# Reading a nanobody interface, side chain by side chain

The starting design is a nanobody that sits across a loop and a neighbouring strand of its target, a BON domain-containing protein from the Terrabacteria group. All structures and binding effects here are computed rather than measured, and may be mistaken.

Target: MTNTNTTVENQKQPDSYEIHLKGHLDARWTGWFDGFTITLTDSGETILTGSVADQAALHGLLKKVRDLGLPLLSINPIKQ

Starting design: QVQLVESGGGLVQAGGSLRLSCAASGFTHPIIGMAWFRRAPGKEREFVAAIEWDDGTTFYTDSVKGRFTISRDHAKNTVSLQMNSLRPEDTAVYYCAASSLNERTRTIRTYWGQGTRVTVSA

A model of the two together, with the target as the first chain:
């Protein structure tokens, strides 16, 4: 499986991320991440999965994550 | 299929009261919480109040504590927001949100109403 784009002149592909937080989101925060898939794991983590349109959107997402106050465990780009 | 219908908005003078209601229907997975958000002109949508569906735990943004009360009716899947001592800065479109949990996939989906306008005049 190859993610290389060698022939496209304007390669604007939104990046997807998987973000792991320690703890489960409560009712205050579930509406903040509309547009993301939110998974509440049995181990007590929250996984946010979704795409961001550009770097400004990524920084906006990271600001929301910071404001949550849940420990951030990881942020990883994902392919797809 | 899924519907959230807000009601109760309107024009009120500062110091007055309004009661918003939101009725949820068409959900095929359990509602785990409902909330109110608001959007004032020229501002981003902000959190106002929320209630956990099972245990009734409530949350409020600091600027509304002591003035607003969120409550739920389990049987009707309805959330209400009693707004007392209203101020001009409470002027906004108020949106109801409901989050459901797909227990098989353990994923949450949030649904939004169309909004109800609240205008508080000096």

Numbering runs sequentially along each chain, not by an antibody scheme. The binder's CDR2 loop faces target D26, A27 and R28, while its framework residues F37 and W112 between them cover target G31, W32 and D34. CDR3 reaches target T30 and follows the strand, where binder R106 and I108 form backbone hydrogen bonds with target L40 and I38. This design is the first lead, and each mutant is built on the current lead and compared with it.

## CDR2 and the target loop

The first mutant is E52H+T107I+T110H. Binder E52 rests against target A27 and hydrogen bonds to its backbone, close to the like charge of target D26. T107 grazes the strand, and T110 hydrogen bonds to the backbone of target T30. The change seems to do nothing for predicted binding.

H52 still touches A27, and H110 meets target T30 and bonds to the backbone of G31, but binder F47 and A50 lose their loop contacts. Gains and losses may cancel.

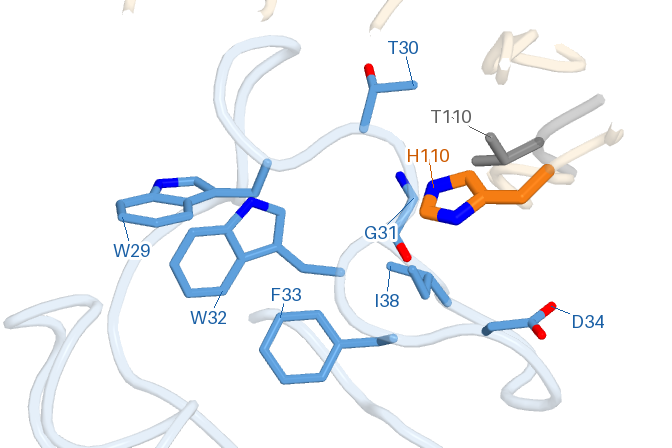
T110H near target T30, G31 and W32, with the old side chain gray, the new one orange and target residues blue. These views use one predicted model apiece and draw its polar contacts as dashes; the discussion ignores those that don't recur across predictions.

F59Y adds a hydroxyl to the ring lying against target D26 and R28. Set against the current lead, this mutant is predicted to be a roughly equivalent binder. Y59 touches the same residues, so the hydroxyl apparently finds nothing useful to do.

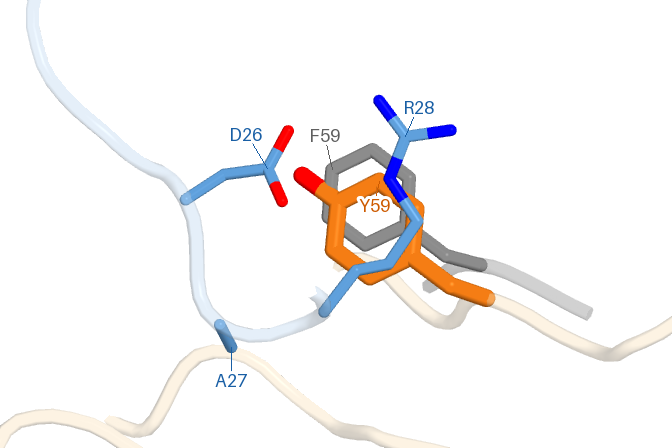
F59Y beside target D26, A27 and R28.

## CDR3 and its neighbours

In I51M+R106Y+T110Q, the old I51 only brushes target A27, and T110 bonds to target T30. R106 has both its hydrogen bonds to target L40 and a salt bridge with target D42. In the prediction, these replacements strongly disfavor complex formation. No reliable pose emerges. Losing the salt bridge is a plausible cause, though the three replacements cannot be separated.

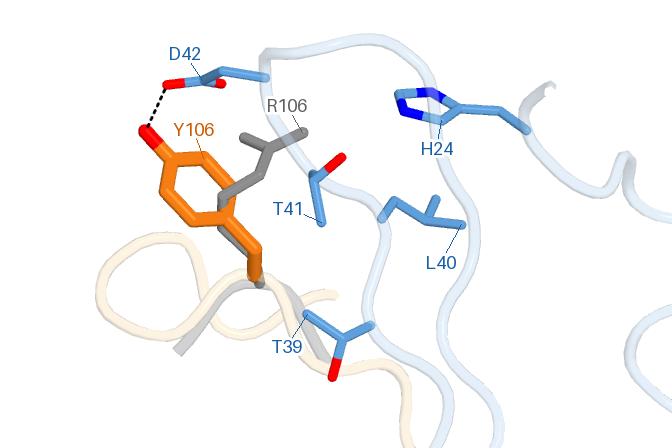
R106Y near target L40, T41 and D42.

I51V+R106L+T110E revisits those positions, putting a smaller side chain near target A27, a hydrophobic one by D42 and an acid by T30. The model expects greatly diminished binding and cannot place the binder with confidence. Leucine cannot pair with D42, and glutamate lacks threonine's donor hydroxyl; either could matter.

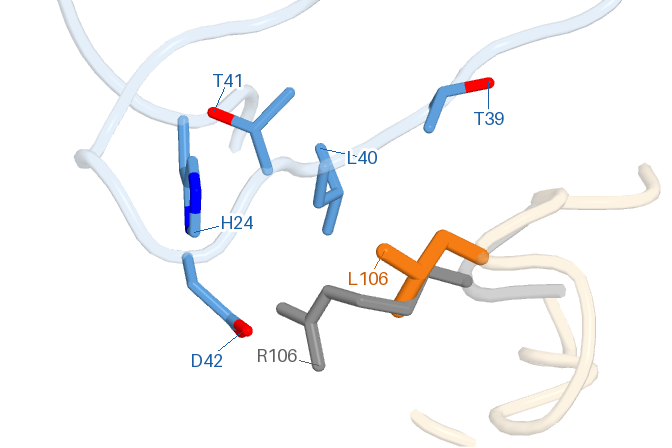
R106L near target L40 and D42, with the mutant laid onto the earlier design's pose.

E52Y+R106W+T107D replaces the acid by target A27, the arginine paired with target D42 and the threonine skimming the strand. The change seems to hurt predicted binding badly. There is no dependable structure to inspect, but removing a positive charge and adding a negative one probably suits the neighbourhood of D42 poorly.

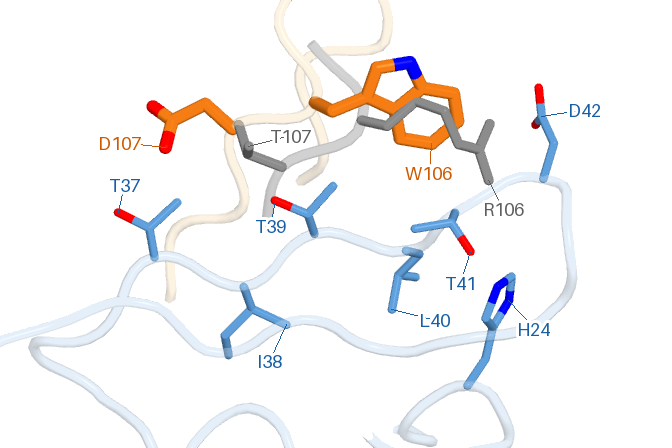
R106W and T107D along target T37 to D42, with the mutant laid onto the earlier design's pose.

E52W+T110S alters two residues that hydrogen bond to the target backbone, at A27 and T30 respectively. The mutant is modelled as a far weaker binder than the current lead, and its placement is uncertain. Tryptophan may be too bulky here, or serine may hold CDR3 less firmly than the branched threonine does.

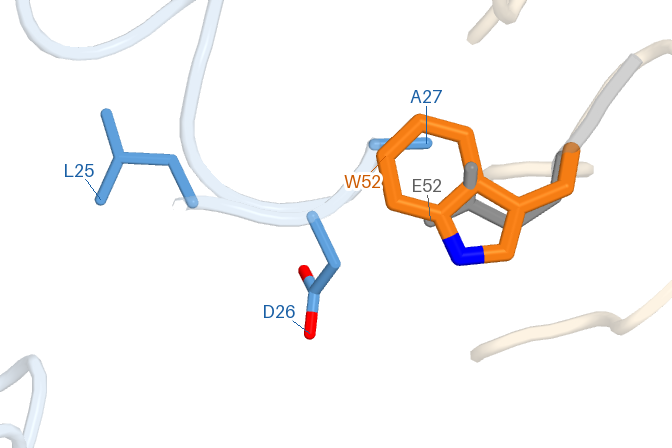
E52W near target L25, D26 and A27, with the mutant laid onto the earlier design's pose.

R106L+I108F changes both residues that pair with the strand. The old I108 also nestles among target T30, I38 and L40. The pair is computed to strongly disfavor complex formation, leaving no trustworthy pose. A rigid ring might crowd the strand, compounding the loss of arginine's charge.

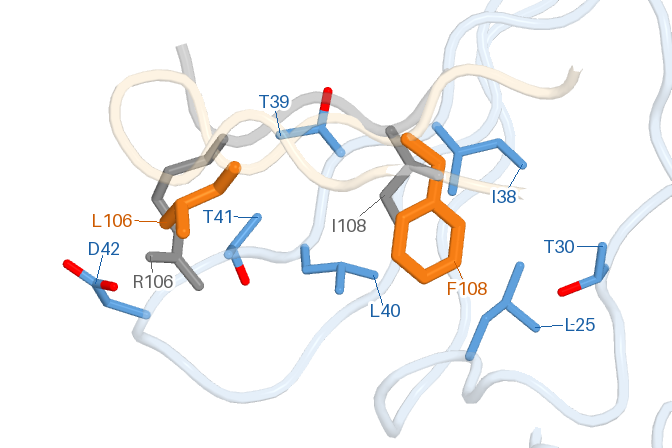
R106L and I108F with target T30, I38, L40 and D42.

G33A+R106L adds a methyl group to a CDR1 glycine that hardly reaches target A27, and again replaces the partner of target D42. Here the model expects diminished binding.

A33 now contacts A27. L106 keeps the backbone pairing with target L40 and leans against it, but the salt bridge and the additional hydrogen bond to L40 are gone. Every mutant lacking R106 has fared worse, which suggests that its side chain matters, although none replaces it alone. The starting design remains the lead.

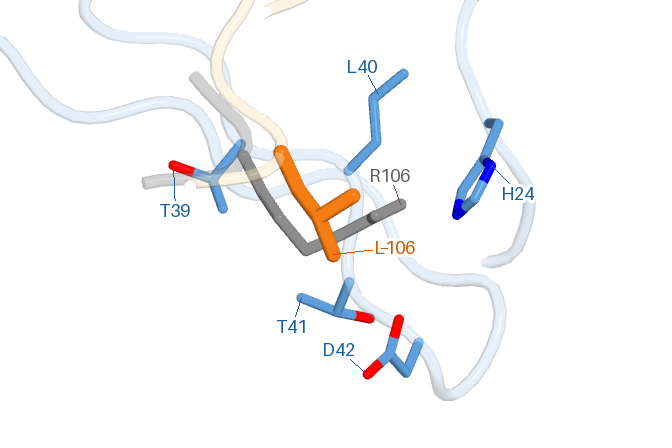
R106L beside target T39, L40 and D42.

T107V+I108M swaps the lightly touching threonine for a similarly shaped valine, and the isoleucine among target T30, I38 and L40 for a flexible methionine. The change seems to help predicted binding, and this mutant becomes the current lead.

V107 still only grazes the strand. M108 keeps its contact and backbone bond with I38, while binder A35 and F37 now reach target T30. An unbranched side chain may let the loop settle closer, though valine's liking for extended backbones could also contribute.

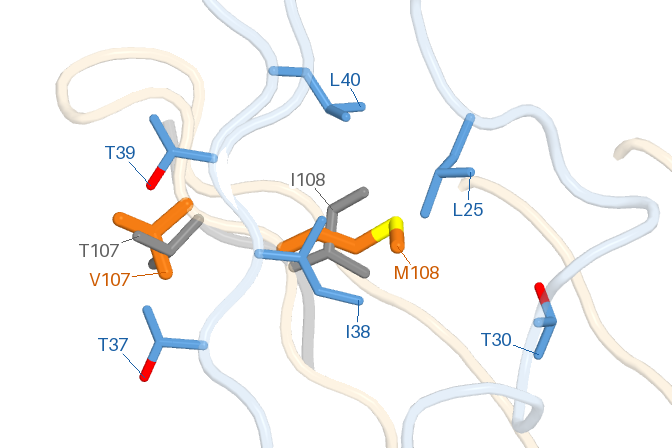
I108M and T107V with target T30, T37, I38 and L40.

## Around target D26 and R28

F59E puts an acid in place of the ring that, in the new lead, rests on target R28. Relative to that lead, it is predicted to strongly disfavor complex formation.

E59 does form a salt bridge with R28 and touches target W29. However, binder A35 and F37 lose target T30, and E52 loses target A27. The new pairing may pull the binder out of position, and an exposed salt bridge often fails to repay the cost of shedding water.

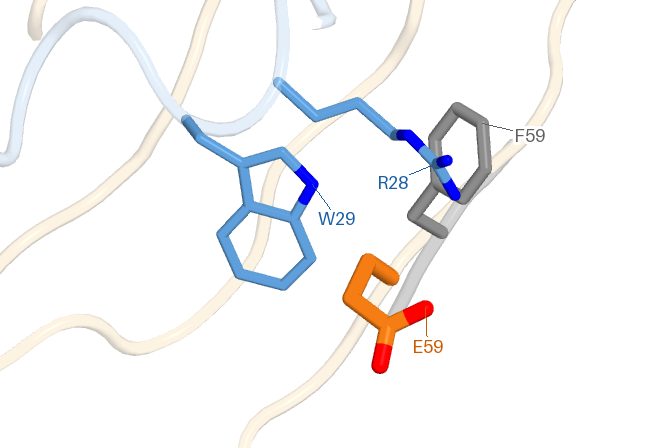
F59E beside target R28 and W29.

A50Q lengthens a small residue in marginal contact with target A27 and R28. Given this replacement, the model expects sharply diminished binding and finds no convincing arrangement for the complex. There is probably too little room for a long polar side chain under the loop.

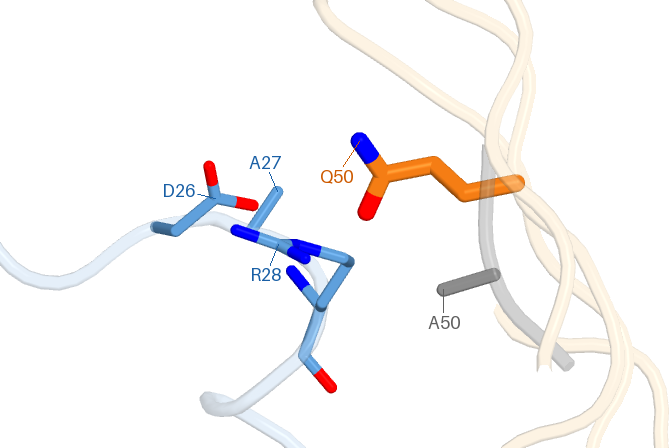
A50Q near target D26, A27 and R28.

E52R reverses the charge of the residue that touches target A27 and sits near target D26. The change seems to improve predicted binding, and it joins T107V+I108M in the current lead.

R52 forms a salt bridge with D26, and binder S99 fits more closely against target T30. Turning repulsion into attraction is the likely explanation. The earlier histidine, tyrosine and tryptophan, each tried alongside other replacements, removed the acid without supplying a dependable positive charge.

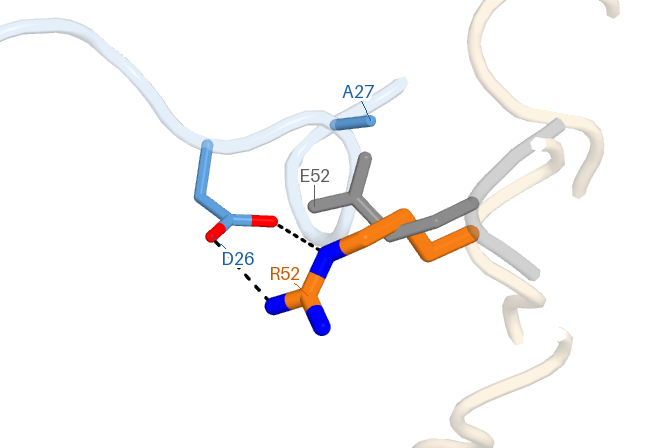
E52R beside target D26 and A27.

## The edges of the interface

M34T+L101V shortens two binder residues that just skim target T30 and L40, respectively. The mutant is predicted to bind about as well as the current lead, which stays in place. Both new side chains remain peripheral, which may be why they matter little, even though R52 picks up a contact with target A27.

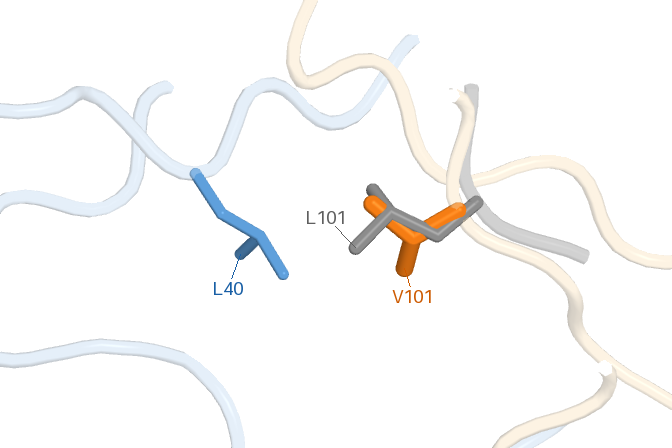
L101V next to target L40.

A97N+V107W enlarges two residues with only faint contacts, A97 with target T30 and V107 with target T37, I38 and T39. In the model, the pair heavily disfavors complex formation, and the pose becomes unreliable. Light contact need not mean spare room: either replacement could distort CDR3.

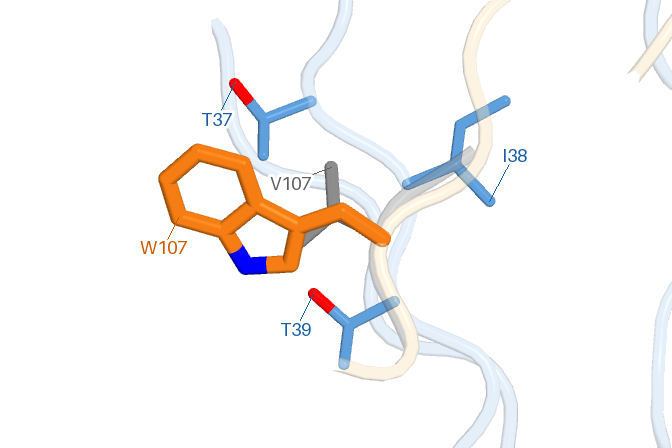
V107W alongside target T37, I38 and T39.

F59L+E103G+R109K changes the ring against target R28 and two CDR3 residues with no consistent target contact. The model expects improved binding, and all three replacements enter the current lead.

L59 touches both R28 and target W29. Binder R52, T57 and M108 gain contacts with target A27, R28 and L25, respectively, while G103 and K109 still make no steady contact. Leucine may fit the loop better, but the other two could act through CDR3's shape or charge, so the credit cannot be assigned.

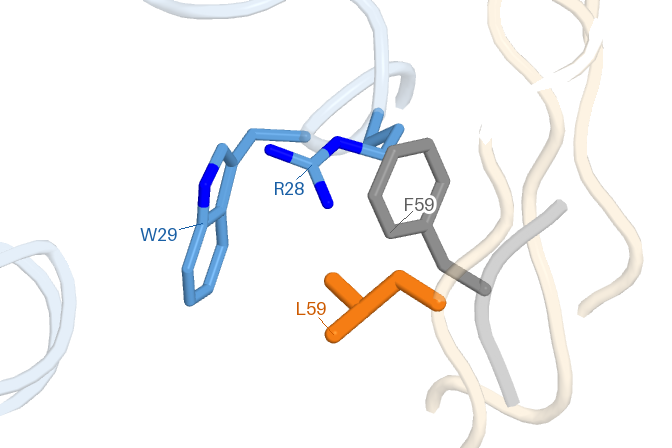
F59L beside target R28 and W29.

## Between target A27, T30 and L40

I32M+G33Y alters CDR1, where I32 lies against target A27 and G33 scarcely reaches A27 and T30. The change seems to hurt predicted binding.

M32 now meets target L40, and Y33 touches A27 and hydrogen bonds to T30. Despite other gains, binder A35 loses T30, and F37 loses target G31 and W32. The tyrosine may wedge the loop away from those supports.

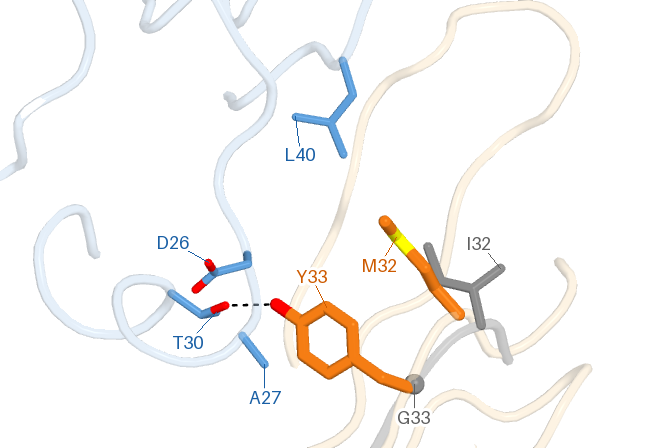
G33Y and I32M near target A27, T30 and L40, with the old binder laid onto the new pose.

A98S+S99Y changes two neighbours facing target T30: A98 brushes it, while S99 sits against it and makes a hydrogen bond. Set against the current lead, the mutant is predicted to be a much weaker binder, with no well-defined pose. Tyrosine probably cannot fit where serine's short hydroxyl does, although A98S may share the blame.

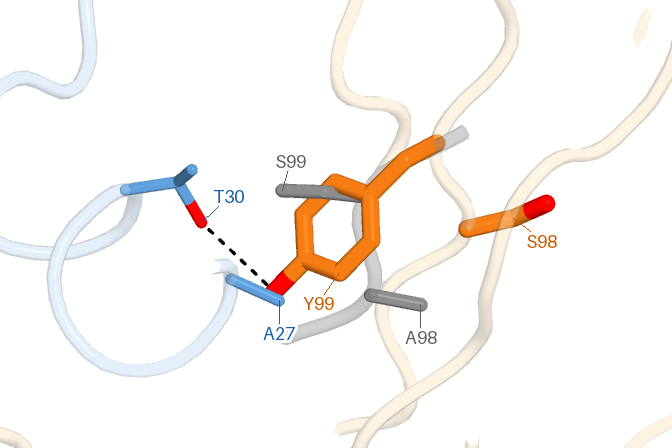
S99Y and A98S near target A27 and T30.

L59I+L101I moves the branch point in two leucines, one against target R28 and W29, the other now against target L40. The pair is computed to disfavor complex formation, so the lead is unchanged. The isoleucines touch the same residues as before, and the contacts do not explain the difference.

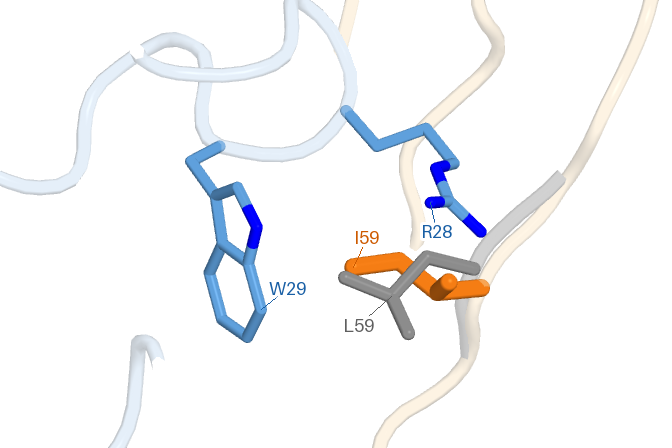
L59I beside target R28 and W29.

## The whole interface

The best design carries E52R+F59L+E103G+T107V+I108M+R109K. It is predicted to bind far better than the starting design, and its interface is modelled with confidence.

Final design: QVQLVESGGGLVQAGGSLRLSCAASGFTHPIIGMAWFRRAPGKEREFVAAIRWDDGTTLYTDSVKGRFTISRDHAKNTVSLQMNSLRPEDTAVYYCAASSLNGRTRVMKTYWGQGTRVTVSA

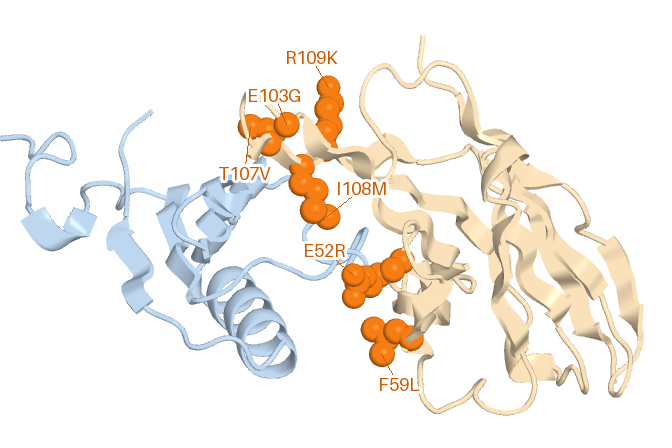
The final complex, with the target pale blue, the binder pale orange and side chains that differ from the start as orange spheres.

Along the target strand, the predictions favor backbone pairing through binder positions 106 and 108. Arginine at 106 adds a salt bridge with target D42. Methionine at 108, introduced together with valine at 107, offers a flexible hydrophobic surface to target L25 and I38, and binder L101 covers target L40.

At the target loop, they favor arginine at binder position 52, opposite target D26, a small residue at 50, and an uncharged side chain such as leucine at 59, against target R28 and W29. Small residues at binder positions 33, 35 and 99 appear to leave room for target T30, with S99 supplying a hydrogen bond. The framework completes the site: F37 and F47 meet target W32, while W112 and R45 engage target D34.

The predictions argue against giving up R106, putting an acid at 59 or lengthening A50 to glutamine. Mutants with large aromatics at 33, 52, 99, 107 or 108 also fare worse, though always in combination with other replacements. In these models, the target prefers positive partners for D26 and D42, and side chains compact enough to keep its loop seated on the framework.